Researcher: What surface does this nanobody cover on its target, a response regulatory domain-containing protein from Cohaesibacter? Here are the sequences.

Target: MTTIEPNFLIVESWYVVALELQYHVERFFGGRCRIVSSNDLDAVLLGEGAFACIICDTGPVQDLPDDFLRAIQVSKIPLVFTTSCDTFLMGVPGFETVPVLGKPYQVHDLVKAITMVMRASSVPPDSSAQQ

Starting nanobody: EVQLQESGGGLVQAGGSLRLSCAASGRTSSIKVMGWFRQAPGKEREFVAEIFRIDSLTYYADSVKGRFTISRDNAKNTVYLQMNSLKPEDTAVYYCAAGESVVTDFDYWGQGTQVTVSS

Predicted complex (target, then binder):
Amino acid sequence: MTTIEPNFLIVESWYVVALELQYHVERFFGGRCRIVSSNDLDAVLLGEGAFACIICDTGPVQDLPDDFLRAIQVSKIPLVFTTSCDTFLMGVPGFETVPVLGKPYQVHDLVKAITMVMRASSVPPDSSAQQ
Amino acid sequence: EVQLQESGGGLVQAGGSLRLSCAASGRTSSIKVMGWFRQAPGKEREFVAEIFRIDSLTYYADSVKGRFTISRDNAKNTVYLQMNSLKPEDTAVYYCAAGESVVTDFDYWGQGTQVTVSS
């Protein structure tokens, strides 16, 4: 009996982009995705879902709400950023260890980033140290 | 449930090539990723390469990029590691591994095959 399917939170305001992301995530990792626009972000979302990973667009114009970013940090849920903004390609302030995918990203890089953060959550060393 | 059998190891001069094979048998339909790890004497086991079932996406350790190629024969449930431009530092026992999840520890391991690269 399969006990747990992973849930993913996708924060992305462009619906077609969010659907494409959902397709790849569910195809490679299984589970389900919940898509939320950056305009509808609320830290309560993190408490409502047992998310295994968050894929979060930084937004083109405005930083994400401070209360949401703080809730993500406290939750320690595996996190990947996507961005159209060159300033975030080298890292999001306060989230320097979180991988950032510049749009347009390739599926190969998306799968690697998600795999990396999810494997790190289950075992602190990187995946190369696994037996 | 799943058994892995490596072959192709041996002794080779620096600059030479070897091809390792890993045949998977048993309940292989549940396998989502296969890969290679290696362990040199006195060192921890380290990741070498992996290949995903979906789209055959491949990933490599930095130390082997451009020299090693992982591939899969879909019809035979067999994964290969083509090792070119071998260096003495590549000397290790090479282990095949397979996982039912791409985000957790590999579930199944082979017994290992020795690769020795002489200078």

Modeller: It covers a largely helical patch, where the target's Phe28, Phe29, Val111 and Met118 offer nonpolar surface alongside Arg27, His108, Lys112 and Arg119. The binding loops CDR2 and CDR3 make the contacts. Numbering runs sequentially along each chain, without an antibody scheme. All structures and binding effects here are predictions, not experimental findings.

Researcher: Take the binder with leucine in place of Asp55, isoleucine in place of Leu57, lysine in place of Tyr59 and isoleucine in place of Phe106.

Modeller: In CDR2, Asp55 forms a salt bridge with the target's Arg27, Leu57 lies against Phe28, His108 and Val111, and Tyr59 touches His108, Val111 and Lys112. Phe106 in CDR3 has no lasting contact. The variant ranks far worse, with no reliable binding pose. Losing the salt bridge and putting lysine near the target's Lys112 may both hurt.

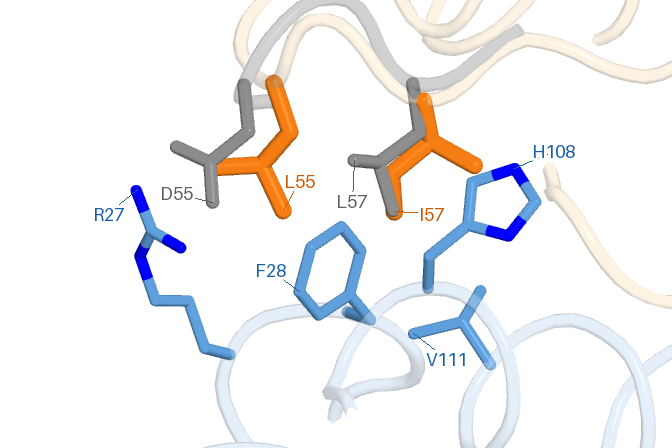
Leucine and isoleucine at binder positions 55 and 57, overlaid on the earlier pose near Arg27, Phe28 and His108, with old side chains gray, new ones orange and target residues blue. Here and below, any dashes link polar atoms that lie close in one sampled model; some don't hold up in repeat predictions, and the text doesn't count them.

Researcher: What about glutamate in place of both Asp55 and Val103?

Modeller: Asp55 pairs with the target's Arg27, while Val103 in CDR3 rests on Phe29 and Met118. Predicted affinity falls sharply, and no dependable pose emerges. Glutamate keeps the charge at 55, but its extra length may misalign the pairing; the substitutions cannot be separated here.

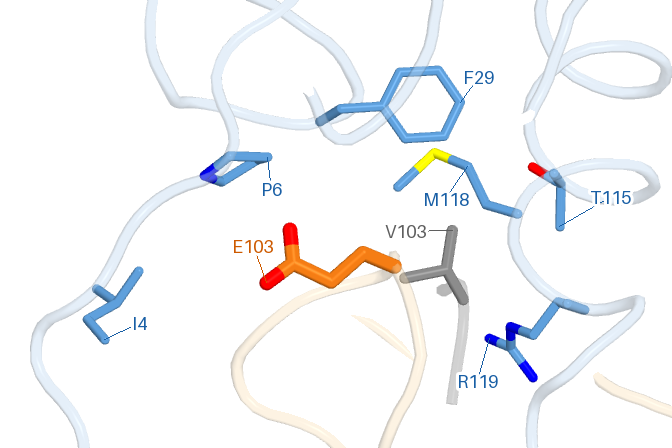
Glutamate in place of Val103, near the target's Phe29 and Met118.

Researcher: And methionine in place of Glu50, with valine in place of Ile54?

Modeller: Glu50 makes a salt bridge to the target's Arg119, and Ile54 contacts Arg27 and Phe28. The calculation strongly disfavors this variant and leaves its placement uncertain. Neutral methionine cannot balance the arginine's charge, a plausible cause.

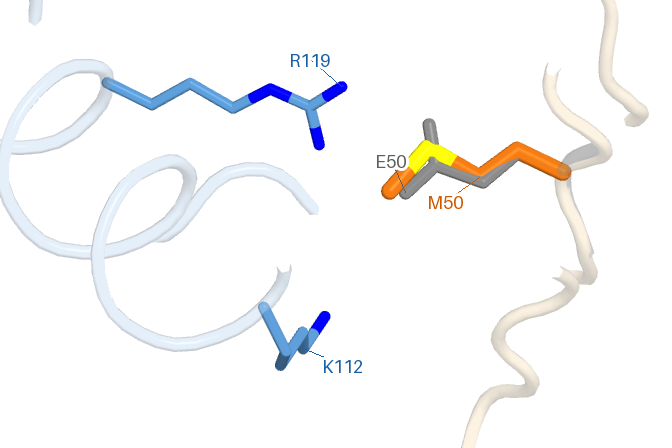
Methionine in place of Glu50, overlaid on the earlier pose near the target's Lys112 and Arg119.

Researcher: Suppose valine in place of Ile54 comes with glutamine in place of Asp105.

Modeller: Ile54 sits against the target's Arg27 and Phe28; Asp105 only grazes Val123. This ranks better and becomes the running best. Val54 keeps the same partners, and Gln105 brushes Val123, Pro124 and Pro125, so the contacts hardly explain the gain. Valine's acceptability here points to Met50 as the earlier problem.

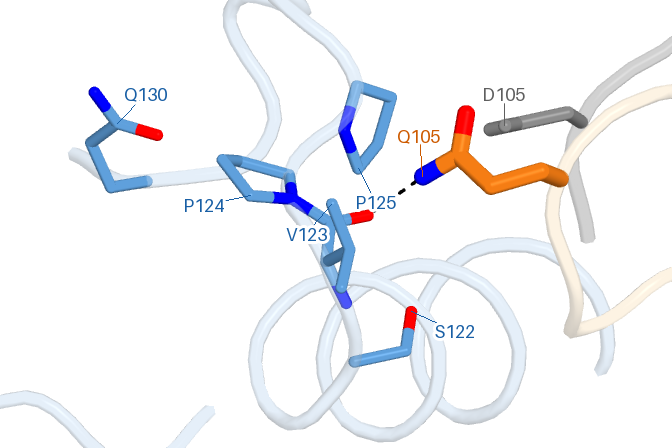
Glutamine in place of Asp105, near the target's Val123, Pro124 and Pro125.

Researcher: From there, consider leucine in place of Asp55, isoleucine in place of both Val102 and Val103, and methionine in place of Phe106.

Modeller: Asp55 holds the target's Arg27. Both valines touch Phe29, the backbone at 102 hydrogen-bonds to Arg119, and Phe106 skims that arginine. Predicted affinity decreases steeply, without a credible pose. The missing salt bridge is again a suspect, though larger CDR3 side chains might also crowd Phe29.

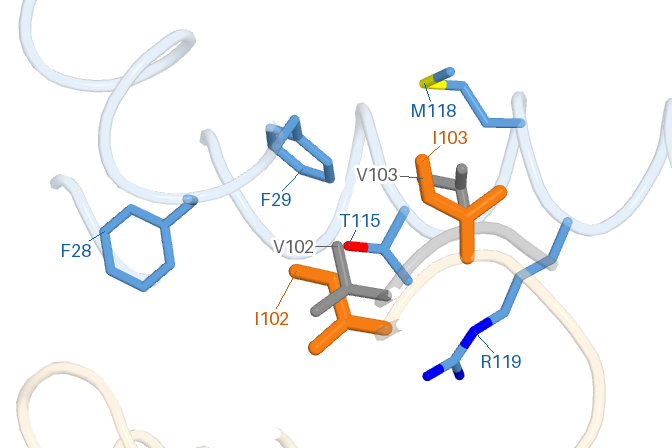
Isoleucine in place of Val102 and Val103, near the target's Phe29, Met118 and Arg119.

Researcher: How about threonine in place of Gly99 and proline in place of Val102?

Modeller: Gly99 has no steady partner, whereas Val102 meets the target's Phe29 and Arg119. The pair is predicted to boost binding, and both enter the running best. Pro102 preserves the packing and the backbone hydrogen bond, and Thr99 still makes no steady contact. Either residue could stiffen CDR3 in a suitable shape.

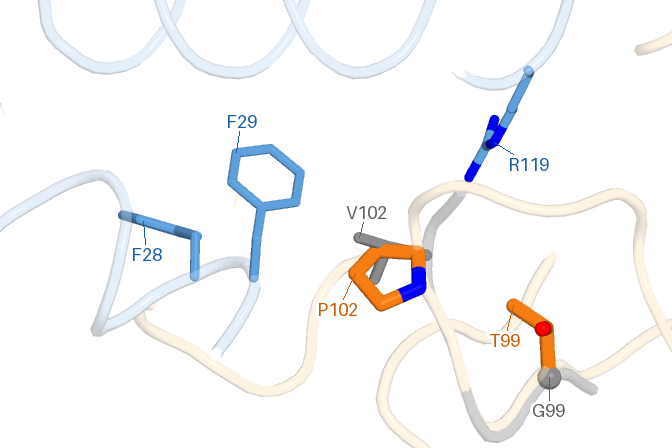
Proline in place of Val102 and threonine in place of Gly99, with the target's Phe28, Phe29 and Arg119.

Researcher: What follows from phenylalanine in place of Pro102 and lysine in place of Gln105?

Modeller: Pro102 engages the target's Phe29 and Arg119; Gln105 lightly touches Arg119, Ser122 and Val123. The variant ranks worse, and the pose shifts. Phe102 packs against Phe29 and Met118 but loses the hydrogen bond to Arg119, while Lys105 rests on Ser122. The binder's Val103 loses its packing, perhaps displaced by the ring. New contacts, including a salt bridge from the binder's Lys32 to the target's Glu5, apparently do not compensate.

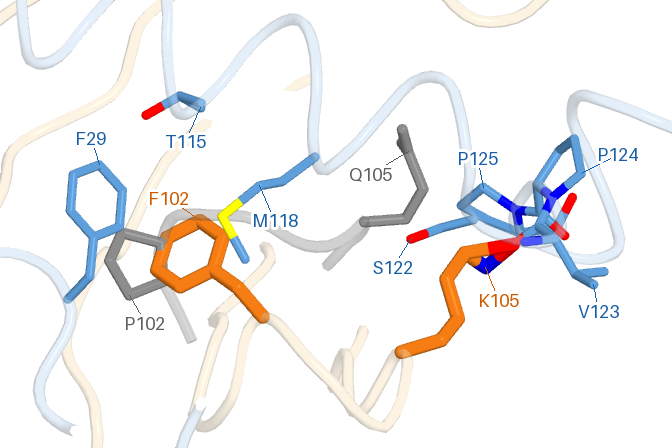
Phenylalanine in place of Pro102 and lysine in place of Gln105, with the old binder overlaid on the new pose near the target's Phe29, Met118 and Ser122.

Researcher: Consider asparagine in place of Val33, glutamate in place of Asp55, arginine in place of Tyr59 and glycine in place of Phe106.

Modeller: Val33 in CDR1 has no regular contact, and Phe106 scarcely reaches the target's Arg119. Asp55 pairs with Arg27, and Tyr59 hydrogen-bonds to the backbone of His108. Predicted affinity falls a long way, with no trustworthy pose. Among several possible causes, arginine at 59 brings positive charge toward the target's Lys112.

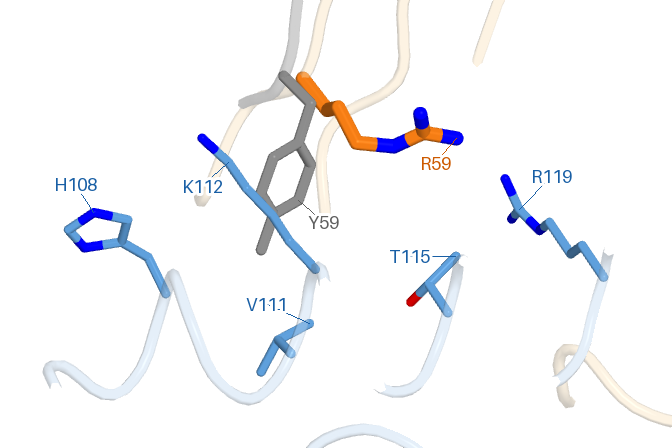
Arginine in place of Tyr59, near the target's His108, Val111 and Lys112.

Researcher: And tyrosine in place of Asp55, with histidine in place of Pro102?

Modeller: Asp55 contacts the target's Arg27 and Phe28, and Pro102 contacts Phe29 and Arg119. The combination is heavily disfavored by the calculation, which settles on no clear pose. Tyrosine removes the charge pairing, and both rings may be too bulky.

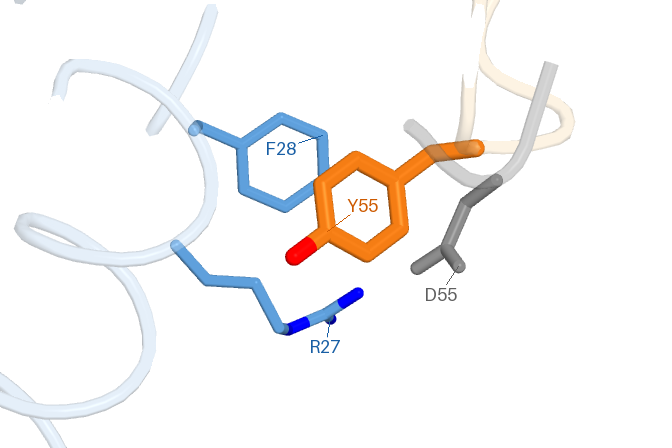
Tyrosine in place of Asp55, overlaid on the earlier pose beside the target's Arg27 and Phe28.

Researcher: What of leucine in place of Glu50, isoleucine in place of Phe52, methionine in place of Leu57 and valine in place of Thr104?

Modeller: Glu50 pairs with the target's Arg119, Phe52 and Leu57 both cover Phe28 and Val111, and Thr104 grazes Arg119 and Ser122. This ranks much worse, and the pose is unresolved. Giving up both a salt bridge and aromatic packing probably outweighs any added hydrophobicity.

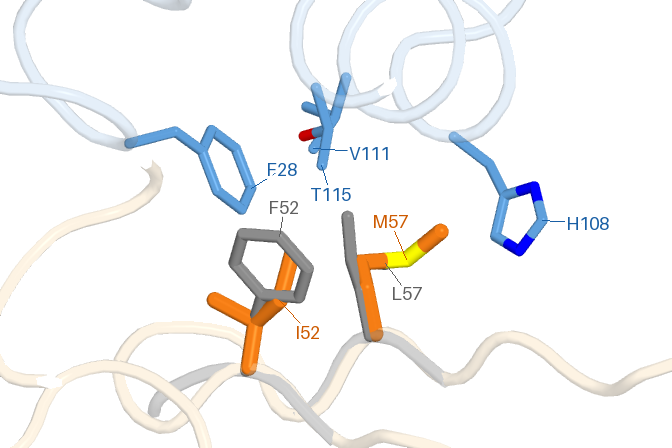
Methionine in place of Leu57 and isoleucine in place of Phe52, overlaid on the earlier pose near the target's Phe28 and Val111.

Researcher: Take glycine in place of Asp55 and phenylalanine in place of Pro102.

Modeller: Asp55 supplies the charge opposite the target's Arg27, and Pro102 sits against Phe29. These substitutions are predicted to diminish binding greatly, leaving no convincing pose. An earlier variant with Phe102 kept a pose, so losing the aspartate likely adds to the damage.

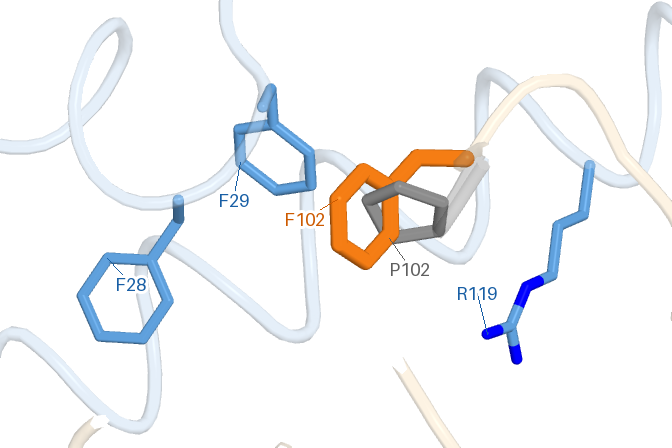
Phenylalanine in place of Pro102, overlaid on the earlier pose near the target's Phe29 and Arg119.

Researcher: How about methionine in place of Leu57, glutamate in place of Val103, and serine in place of both Glu100 and Thr104?

Modeller: Leu57 touches the target's Phe28, His108 and Val111, and Val103 touches Phe29 and Met118. Glu100 and Thr104 are peripheral, near Met1 and Arg119 respectively. Predicted affinity rises, and the running best takes all four. Met57 keeps Phe28 and His108 but leaves Val111, and the serines make only faint contacts. Glu103 packs against Pro6 as well as Phe29 and Met118, presumably through its methylene groups. No single substitution can be credited, but glutamate's fit here casts suspicion on Glu55 in the earlier double-glutamate variant.

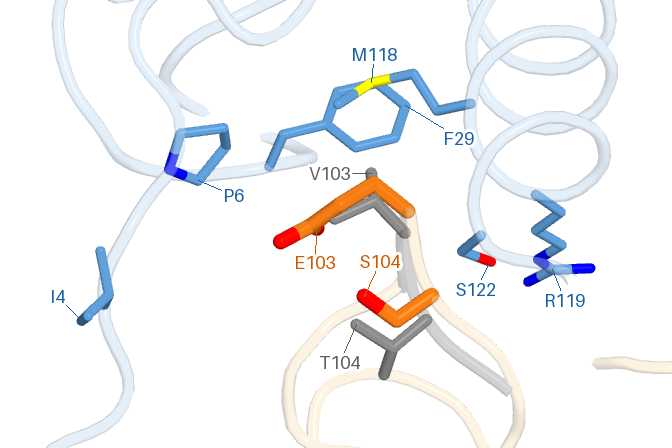
Glutamate in place of Val103 and serine in place of Thr104, near the target's Pro6, Phe29, Met118 and Ser122.

Researcher: What about glycine in place of Val54 and tyrosine in place of Ser101?

Modeller: Val54 leans on the target's Arg27 and Phe28, while Ser101 just reaches Thr3. Predicted affinity decreases markedly, and no firm pose remains. Glycine removes the packing side chain and may loosen CDR2; tyrosine could crowd the target's N-terminal segment.

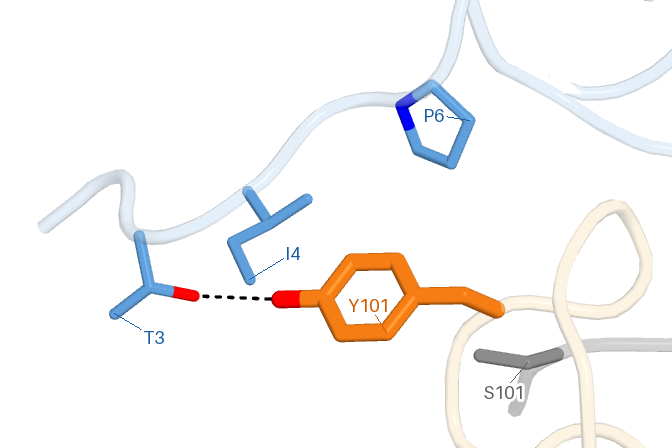
Tyrosine in place of Ser101, near the target's Thr3, Ile4 and Pro6.

Researcher: Consider arginine in place of Lys32, methionine in place of Phe52, proline in place of Met57 and phenylalanine in place of Tyr59.

Modeller: Lys32 and Tyr59 hydrogen-bond to the target's backbone at Phe29 and His108 respectively, and Phe52 and Met57 flank Phe28. The calculation strongly disfavors the set and cannot place it reliably. Losing the hydroxyl at 59 or the ring at 52 could be responsible, as could proline distorting CDR2.

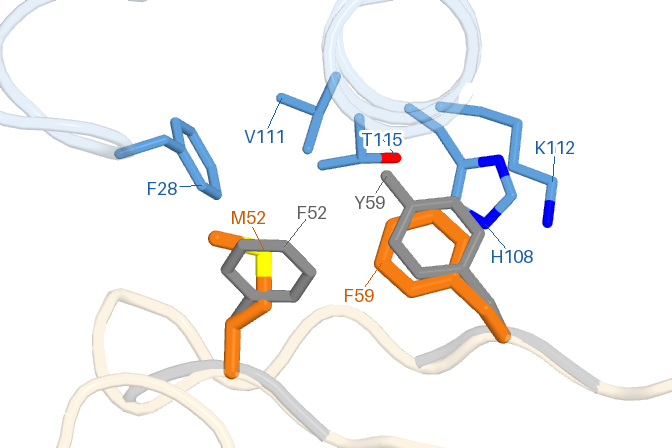
Phenylalanine in place of Tyr59 and methionine in place of Phe52, overlaid on the earlier pose near the target's Phe28, His108 and Val111.

Researcher: And isoleucine in place of Val54, glycine in place of Pro102, arginine in place of Glu103 and proline in place of Ser104?

Modeller: Val54 contacts the target's Arg27 and Phe28, Pro102 and Glu103 share Phe29, and Ser104 brushes Arg119 and Ser122. The variant ranks far worse and lacks a dependable pose. Isoleucine fits in the starting design, so CDR3 is the likelier cause: glycine and proline may reshape it, and arginine adds positive charge near the target's Arg119.

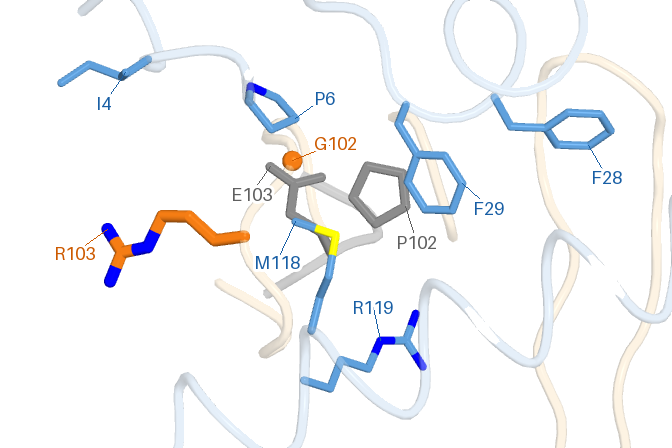
Arginine in place of Glu103 and glycine in place of Pro102, overlaid on the earlier pose near the target's Pro6, Phe29 and Arg119.

Researcher: Which design comes out best overall?

Modeller: The one carrying Val54, Met57, Thr99, Ser100, Pro102, Glu103, Ser104 and Gln105. It ranks far better than the start, with a confidently predicted interface.

Final nanobody: EVQLQESGGGLVQAGGSLRLSCAASGRTSSIKVMGWFRQAPGKEREFVAEIFRVDSMTYYADSVKGRFTISRDNAKNTVYLQMNSLKPEDTAVYYCAATSSPESQFDYWGQGTQVTVSS

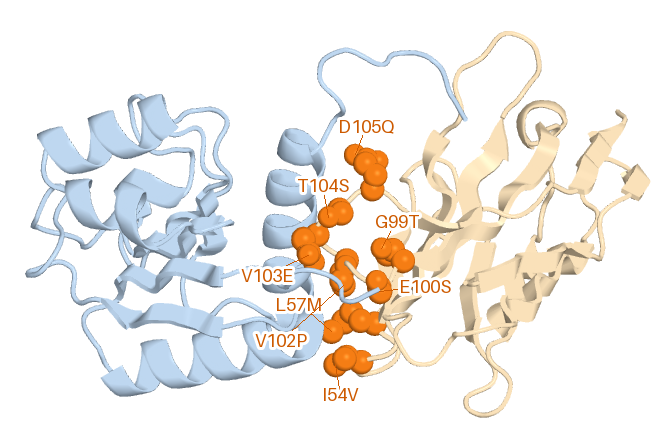
The final complex, with the target pale blue, the binder pale orange and side chains that differ from the start as orange spheres.

Researcher: What does this target want from a binder?

Modeller: The predictions favor acidic residues opposite its arginines: Glu50 for Arg119, and the short Asp55 for Arg27. Around the target's Phe28 they favor aromatic Phe52, a small branched residue at 54, and leucine or methionine at 57, with Tyr59 offering a ring and a hydroxyl toward His108. Against the target's Phe29, compact Pro102 keeps the backbone bond to Arg119, and valine or glutamate at 103 also covers Met118. The binder's Lys32, Arg45, Thr58 and Gln105 add hydrogen bonds in the final model.

Variants that replace Glu50, Phe52, Asp55 or Tyr59, or put an aromatic ring at 102, are consistently disfavored. Those are the changes to avoid, although each is seen only alongside other substitutions.